Nanobody design against a cyanobacterial Hfq-related protein

The target is an Hfq-related domain-containing protein from Cyanophyceae, possibly one domain of it: MSEFNTDLPSIRKVQGYTKDKNSVEIKLLTNDLLLGTIIWQDPNCICLQDPNNLQILIWRHSIAFIRPK

The starting design is a nanobody (VHH) of 126 residues: QVQLQESGGGLVQAGGSLRLSCAASGGTISDLSMAWFRQAPGKAREFAAGISGLDGSTDYEDSVKGRFTISRDNAKNTMYLQMNSLKPEDTAVYYCAARFRTRFYPLSEESSYYYWGKGTQVTVSS

In silico complex, binder last:
Amino acid sequence: MSEFNTDLPSIRKVQGYTKDKNSVEIKLLTNDLLLGTIIWQDPNCICLQDPNNLQILIWRHSIAFIRPK
Amino acid sequence: QVQLQESGGGLVQAGGSLRLSCAASGGTISDLSMAWFRQAPGKAREFAAGISGLDGSTDYEDSVKGRFTISRDNAKNTMYLQMNSLKPEDTAVYYCAARFRTRFYPLSEESSYYYWGKGTQVTVSS
């Protein structure tokens, strides 16, 4: 089993977005662009809530970038 | 922030044609899925046509299929609606709408759009 390393700067940045409820733009490797707030994360996934309150479970390795709006 | 400006509305006789334009600023339309919605007097706003930012695919409300063509010109950062064979029931305010490109909502889903223009009046006289 792998341990979730919360010391990584990328994880801490996502934790900050979640804590502050920042609106973020997420680009996927599929070329989709998503808008929402990150409501939680785990070792493999980020959960985004979009403006329609749809929760989208995104696997980290499918993400090209996360940008605050 | 993305801003949308419609133009090309006006008065036209039934059977005529108009081309609506929606110029975008503050963002690039290749990042966006975009649509035209219309609102006739006393009626709810309804979907007319949409175009996907993912693959350029289009969708149309049944009553406009074959008469309306949605398109865009990325170099001009502008979306268009060519409206042919216009009917009096096409009389409405036409709104340009945009969202980030995504496959998670159909193009016709009004609540998925978060950038909106002010609208342009189209009046089709009999």

The site consists mostly of target strand residues, E25, K27, N31 to L35, L54 and I56, together with loop residues T30, P51 and N52. The binder reaches it mainly through CDR3, with further contacts from CDR1 and CDR2. Numbering is sequential along each chain and follows no antibody scheme. All mutations are in the binder, and each trial is built on and compared with the best design so far, initially the starting design. The structures and the changes in binding are computed predictions, unconfirmed by measurement.

According to the prediction, trial 1, L54I with R101L, makes the binder worse at holding the target. Binder L54 in CDR2 originally packs on target N31 and D32. R101 in CDR3 hydrogen-bonds to the side chain and backbone of target N31, packs on L33 and pairs backbone to backbone with it, despite lying near the like charge of K27. The variant has no reliable pose. Leucine cannot make side-chain hydrogen bonds, which may matter, but either mutation could be responsible.

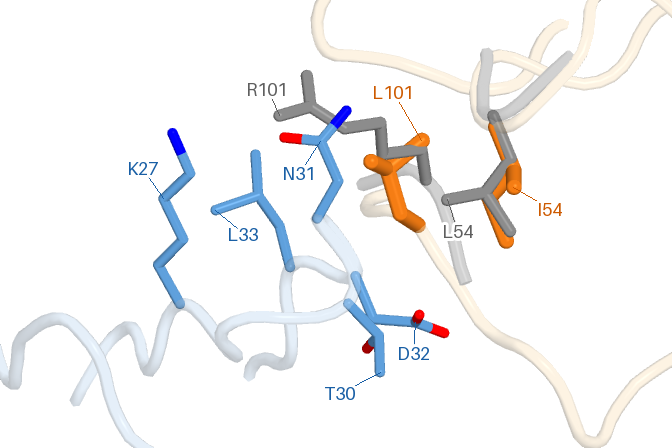
R101L and L54I laid onto the earlier pose near target K27 and T30 to L33, with old side chains gray, new ones orange and target residues blue. In every panel, a dashed line is a polar contact in that particular model; the text counts only contacts that most of the models share.

For the L54N and R101Y variant in trial 2, the interface is predicted to bind worse. Asparagine makes the CDR2 contact polar, and tyrosine puts a rigid ring where arginine reaches target N31. No dependable pose emerges, so it is unclear whether the tyrosine hydroxyl can take over any hydrogen bonding.

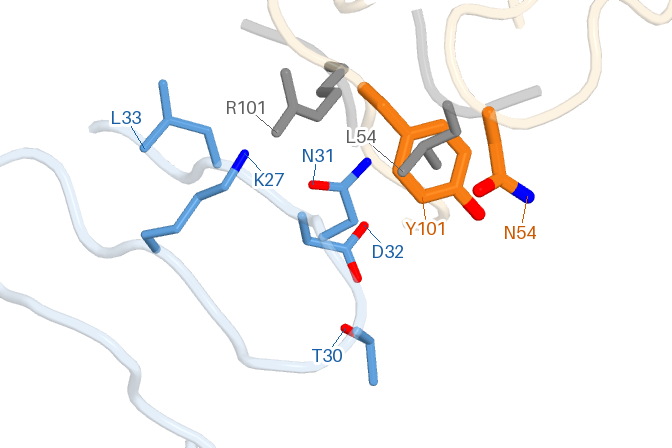
R101Y and L54N with target K27 and T30 to L33.

Trial 3 combines L54K and R101M, and computed affinity decreases. Methionine keeps much of arginine's length without its hydrogen-bond donors, while lysine could in principle pair with target D32. The binder's placement is too uncertain to show either side chain finding a partner.

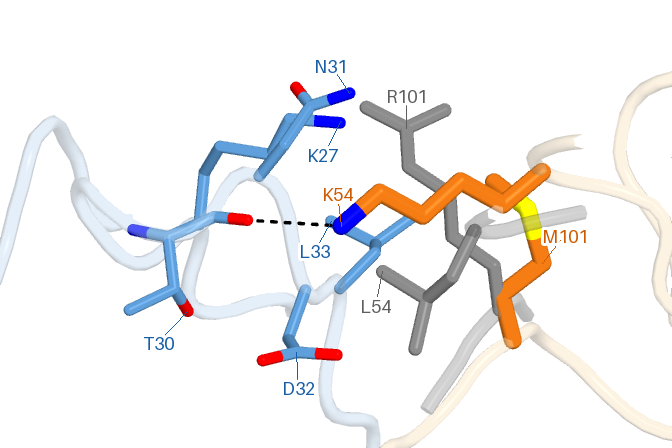
R101M and L54K with target K27 and T30 to L33.

With F104I and Y105G introduced in trial 4, predicted affinity falls. In the starting CDR3, F104 packs on target L34 and I56, while Y105 hydrogen-bonds to target D50 and packs on target L54. Isoleucine remains hydrophobic, but glycine removes a whole side chain and may loosen the loop. The variant cannot be placed with confidence, and the two effects cannot be separated.

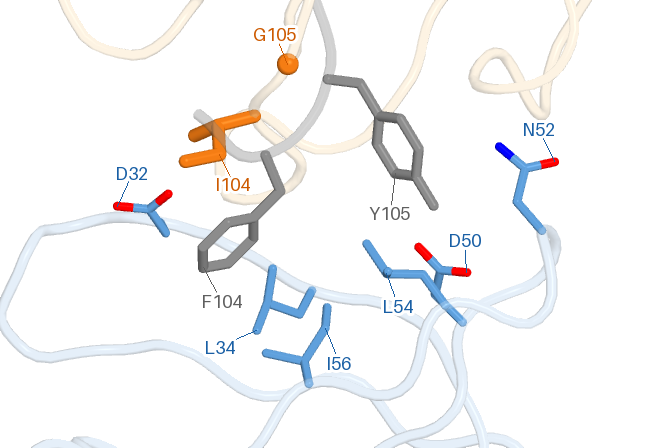
F104I and Y105G laid onto the earlier pose near target D32, L34, D50, N52, L54 and I56.

One would expect the trial 5 variant, D31F with R101K, to bind more weakly than the best design so far. Binder D31 in CDR1 packs on target L33, a plausible partner for phenylalanine. Lysine keeps the charge at 101 but lacks the broad guanidinium group that lets arginine donate hydrogen bonds in several directions. Neither new side chain has contacts that can be trusted, as the pose is uncertain.

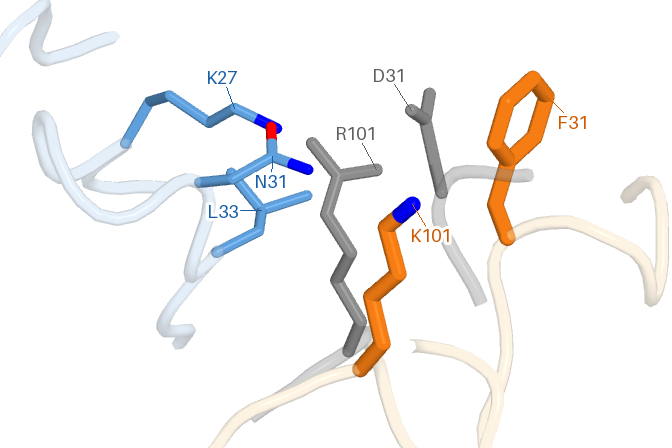
R101K and D31F with target K27, N31 and L33.

In trial 6, F100Y and R101Y are predicted to weaken the binder's hold. F100 in CDR3 lies on target E25, L33 and L35. Tyrosine adds a hydroxyl to this largely nonpolar contact, while its neighbor again loses the arginine that bonds to target N31. No convincing pose is found, and the weakening cannot be assigned to F100Y alone.

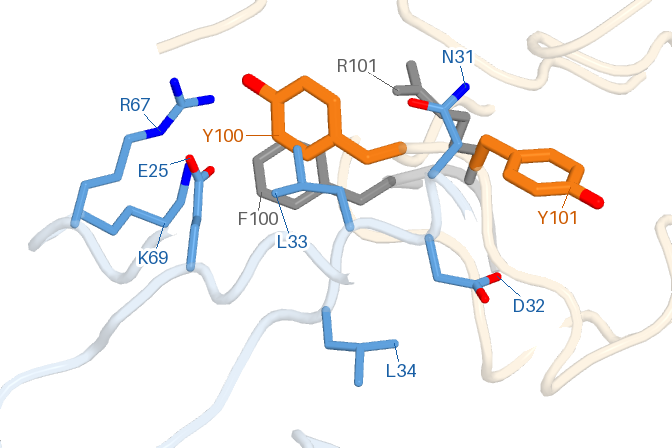
R101Y and F100Y with target E25, N31 to L34, R67 and K69.

For Y105Q with Y114L, trial 7, the modelled interface binds worse. Glutamine could still hydrogen-bond to target D50, but offers less surface to target L54 than a ring does. Leucine replaces another CDR3 tyrosine, Y114, which packs on target L35. Lost aromatic packing is a possible cause, though there is no settled pose to check it against.

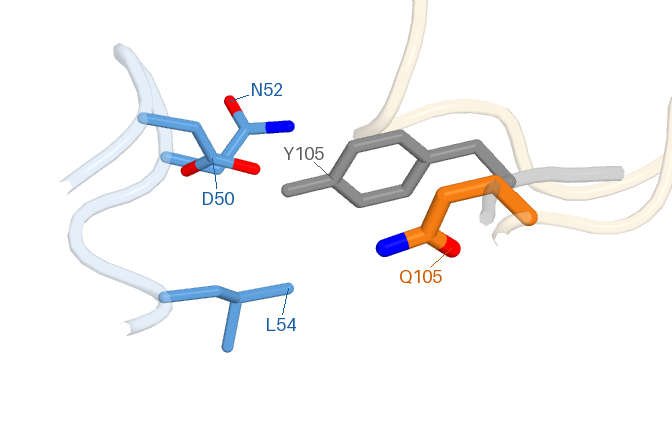
Y105Q with target D50, N52 and L54.

Trial 8 introduces F104P and Y105S, and predicted affinity decreases. Proline constrains the backbone and has little reach toward target L34 and I56. Serine keeps a hydroxyl, but holds it much closer to the backbone than the tyrosine that meets target D50. The binding geometry is unresolved, so these explanations remain inferences.

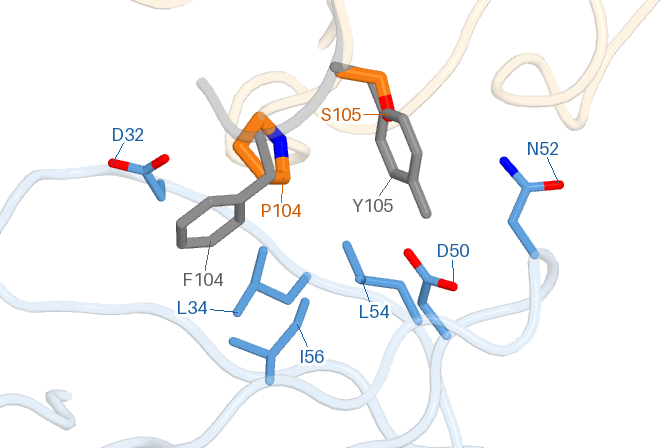
Y105S and F104P laid onto the earlier pose near target D32, L34, D50, N52, L54 and I56.

With Y114N alone in trial 9, computed affinity holds about steady. The tyrosine's packing on target L35 disappears, and asparagine only grazes target P51. This suggests that the ring at 114 contributes little in the starting design. The mutation is not carried forward.

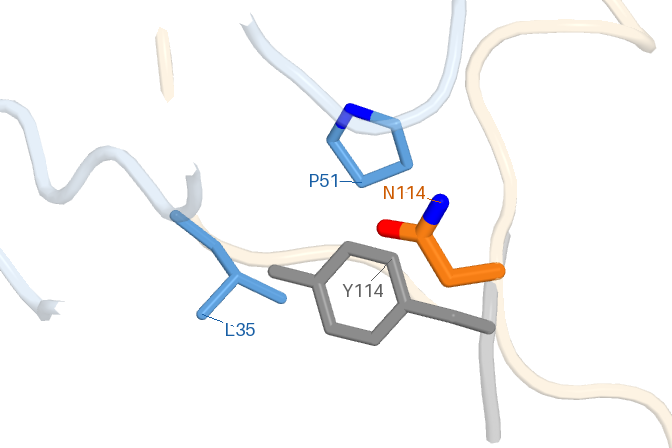
Y114N with target L35 and P51.

One would expect L54S with R103I, trial 10, to bind more weakly. R103 in CDR3 forms a salt bridge with target D32, packs on it and hydrogen-bonds to it through its own backbone, while also bonding to the backbone of target T30. Isoleucine cannot supply the polar side-chain interactions, and serine shrinks the CDR2 contact with target N31 and D32. Both mutations affect the same patch, and the variant has no trustworthy pose.

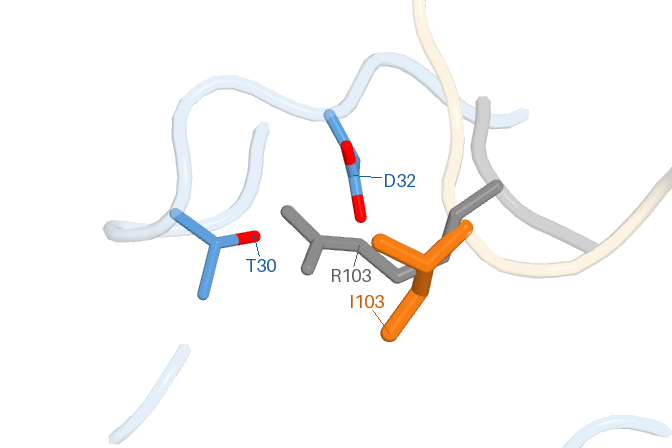
R103I with target T30 and D32.

According to the prediction, R101K with Y114A in trial 11 leaves the binder worse at holding the target. Alanine gives up the ring on target L35, and lysine alters the group that bonds to target N31. The pose is uncertain. Since Y114N was tolerated, suspicion falls more on R101K, although alanine need not behave like asparagine.

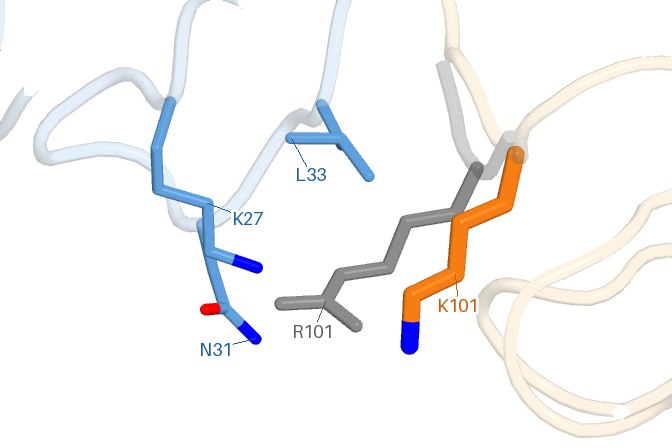
R101K with target K27, N31 and L33.

For L54E with R101K in trial 12, the interface is predicted to bind worse. Glutamate puts a negative charge where leucine packed on target D32, which could be repulsive, and lysine again replaces the arginine at target N31. Without a credible pose neither effect is established, but keeping a positive charge at 101 has not been enough in any of these pairings.

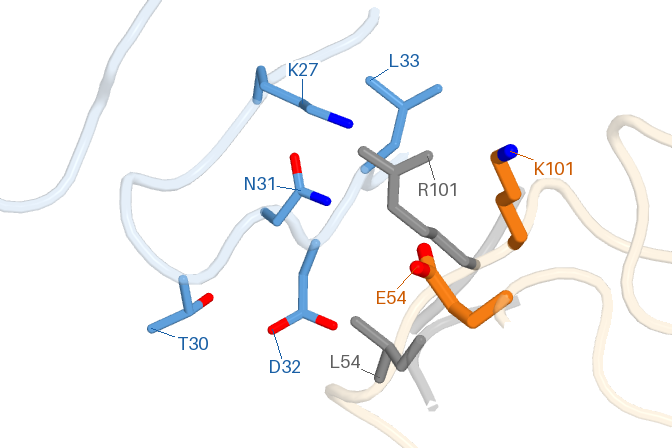
R101K and L54E with target K27 and T30 to L33.

Trial 13 pairs F100W with Y114D, and modelled affinity decreases. Both original rings pack on target L35. Tryptophan may crowd that surface, while aspartate brings a charge next to a nonpolar side chain. The variant cannot be positioned reliably, and the starting design remains the best design so far.

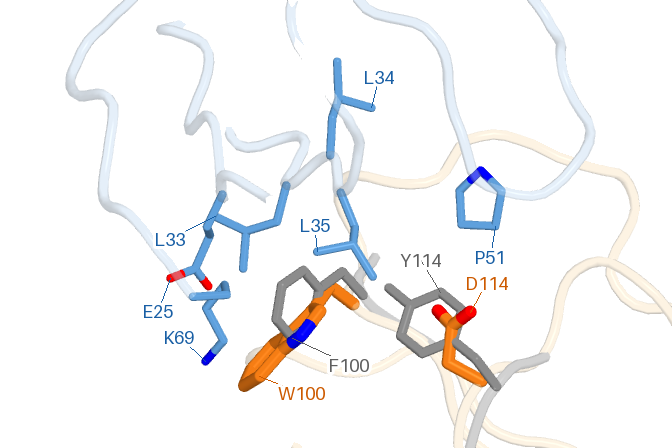
F100W and Y114D laid onto the earlier pose near target E25, L33 to L35, P51 and K69.

With F104L alone in trial 14, predicted affinity rises by a large margin. Leucine packs on the same target residues as phenylalanine, L34 and I56. Elsewhere, binder Y113 gains a backbone hydrogen bond to target N52, and Y105 loses its bond to target D50. A smaller, more flexible hydrophobic side chain may let CDR3 seat better, though the contacts do not explain the size of the gain. The earlier isoleucine at 104 branches differently and came with Y105G, so it is not a direct comparison. F104L is carried forward.

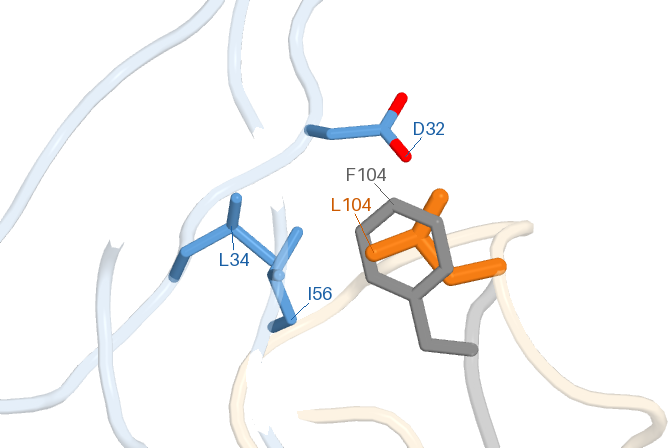
F104L with target D32, L34 and I56.

One would expect L104D, trial 15, to bind more weakly than the F104L design. The packing on target L34 and I56 is lost, and the aspartate lies near the like charge of target D32. This single mutation suggests that the position needs nonpolar surface, and that a smaller side chain is not sufficient in itself. Leucine stays.

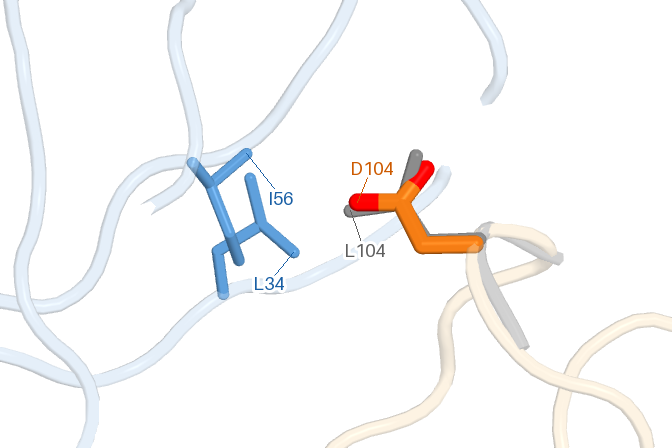
L104D with target L34 and I56.

In trial 16, Y105T and Y114V are predicted to make the binder far worse at holding the target. In the best design so far, Y105 packs on target L54, and Y114 on target L35 and P51. Threonine and valine are short and branch close to the backbone, so they may fail to reach these surfaces or may distort the loop. No reliable pose remains, and the share of each mutation is unknown.

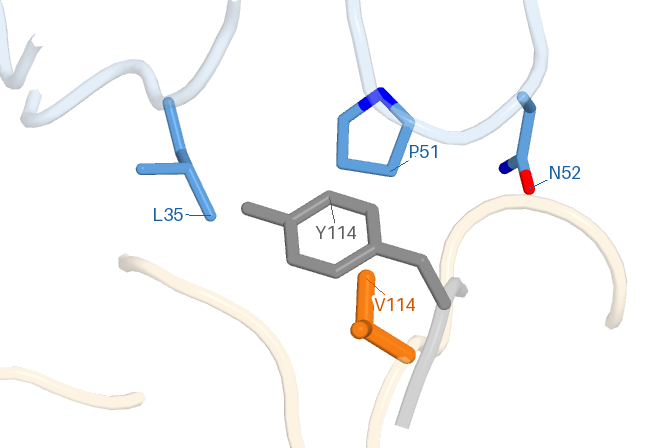
Y114V with target L35, P51 and N52.

For F100L with S111K in trial 17, the modelled interface binds better. Leucine keeps the packing that phenylalanine makes on target E25, L33, L34 and L35. Position 111 in CDR3 hydrogen-bonds to target N52 through its backbone, which lysine does just as serine did. Leucine may fit the leucine-rich strand more comfortably, but the unchanged contacts neither explain the gain nor show which mutation provides it. Both are carried forward.

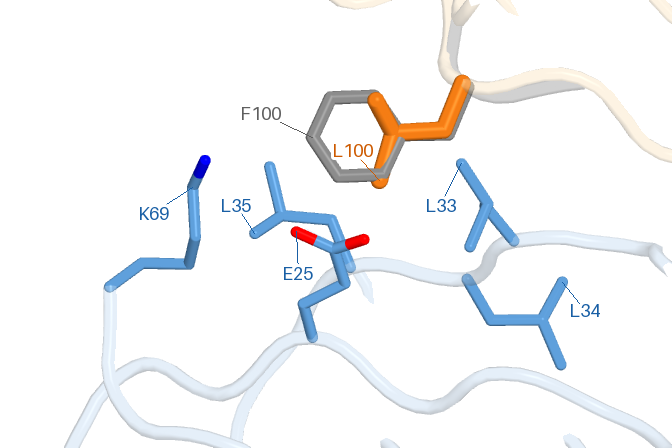
F100L with target E25, L33 to L35 and K69.

Trial 18 adds S33D and L54F, and predicted affinity increases. Binder position 33 in CDR1 has no consistent target contact as either serine or aspartate. Phenylalanine at 54 packs on target N31 and D32 as leucine did, possibly covering them more broadly, while binder T102 loses its packing on target D32 and L34. The gain belongs to the pair, since neither mutation is tried alone, and both are kept.

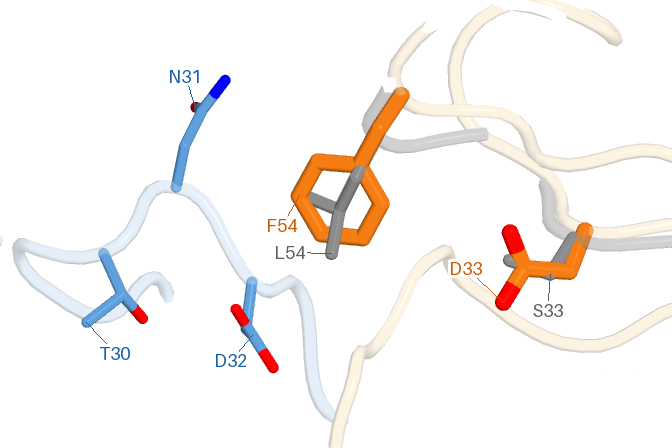
L54F and S33D with target T30, N31 and D32.

The best design overall carries S33D, L54F, F100L, F104L and S111K. It has a confidently modelled interface and is predicted to bind far better than the starting design: QVQLQESGGGLVQAGGSLRLSCAASGGTISDLDMAWFRQAPGKAREFAAGISGFDGSTDYEDSVKGRFTISRDNAKNTMYLQMNSLKPEDTAVYYCAARLRTRLYPLSEEKSYYYWGKGTQVTVSS

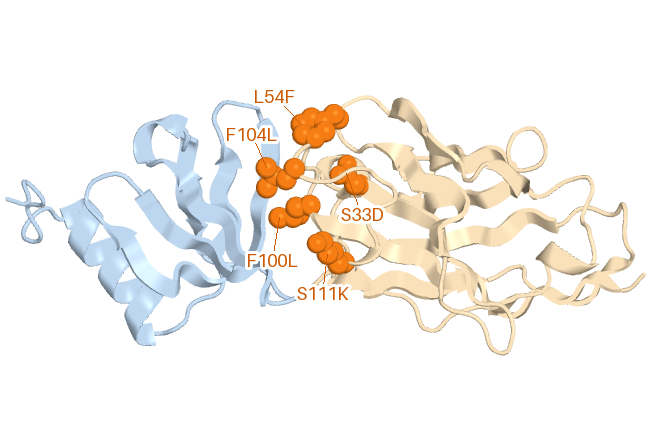
The final complex, with the target pale blue, the binder pale orange and the side chains that differ from the start as orange spheres.

The predictions favor a binder whose CDR3 lies along target N31 to L35, combining hydrogen bonds with moderately sized hydrophobic side chains. The clearest preference is for leucine at binder position 104, against target L34 and I56. Leucine also suits position 100, over target E25 and L33 to L35, and phenylalanine suits binder position 54, over target N31 and D32, although each arrives with a second mutation. Binder D31 adds packing on target L33.

On the polar side, the predictions favor keeping R101, which bonds to target N31 and pairs with the backbone of L33. Every variant replacing it is predicted to be weaker, lysine included, though all carry another mutation. Binder T102 and the backbone of R103 hold target D32, and the final model lacks the starting salt bridge there. Target N52 is held by the backbones of binder K111 and Y113, so loop shape probably matters more than side-chain identity at those positions. Y114 covers target L35 and P51, but gives way to asparagine in the starting design at little predicted cost.

The predictions disfavor an acidic residue at binder position 104, beside target D32. With less certainty, because the evidence comes from paired mutations, they also disfavor larger aromatics at 100, polar or charged residues at 54, and smaller replacements for Y105, even though that tyrosine is not among the final contacts.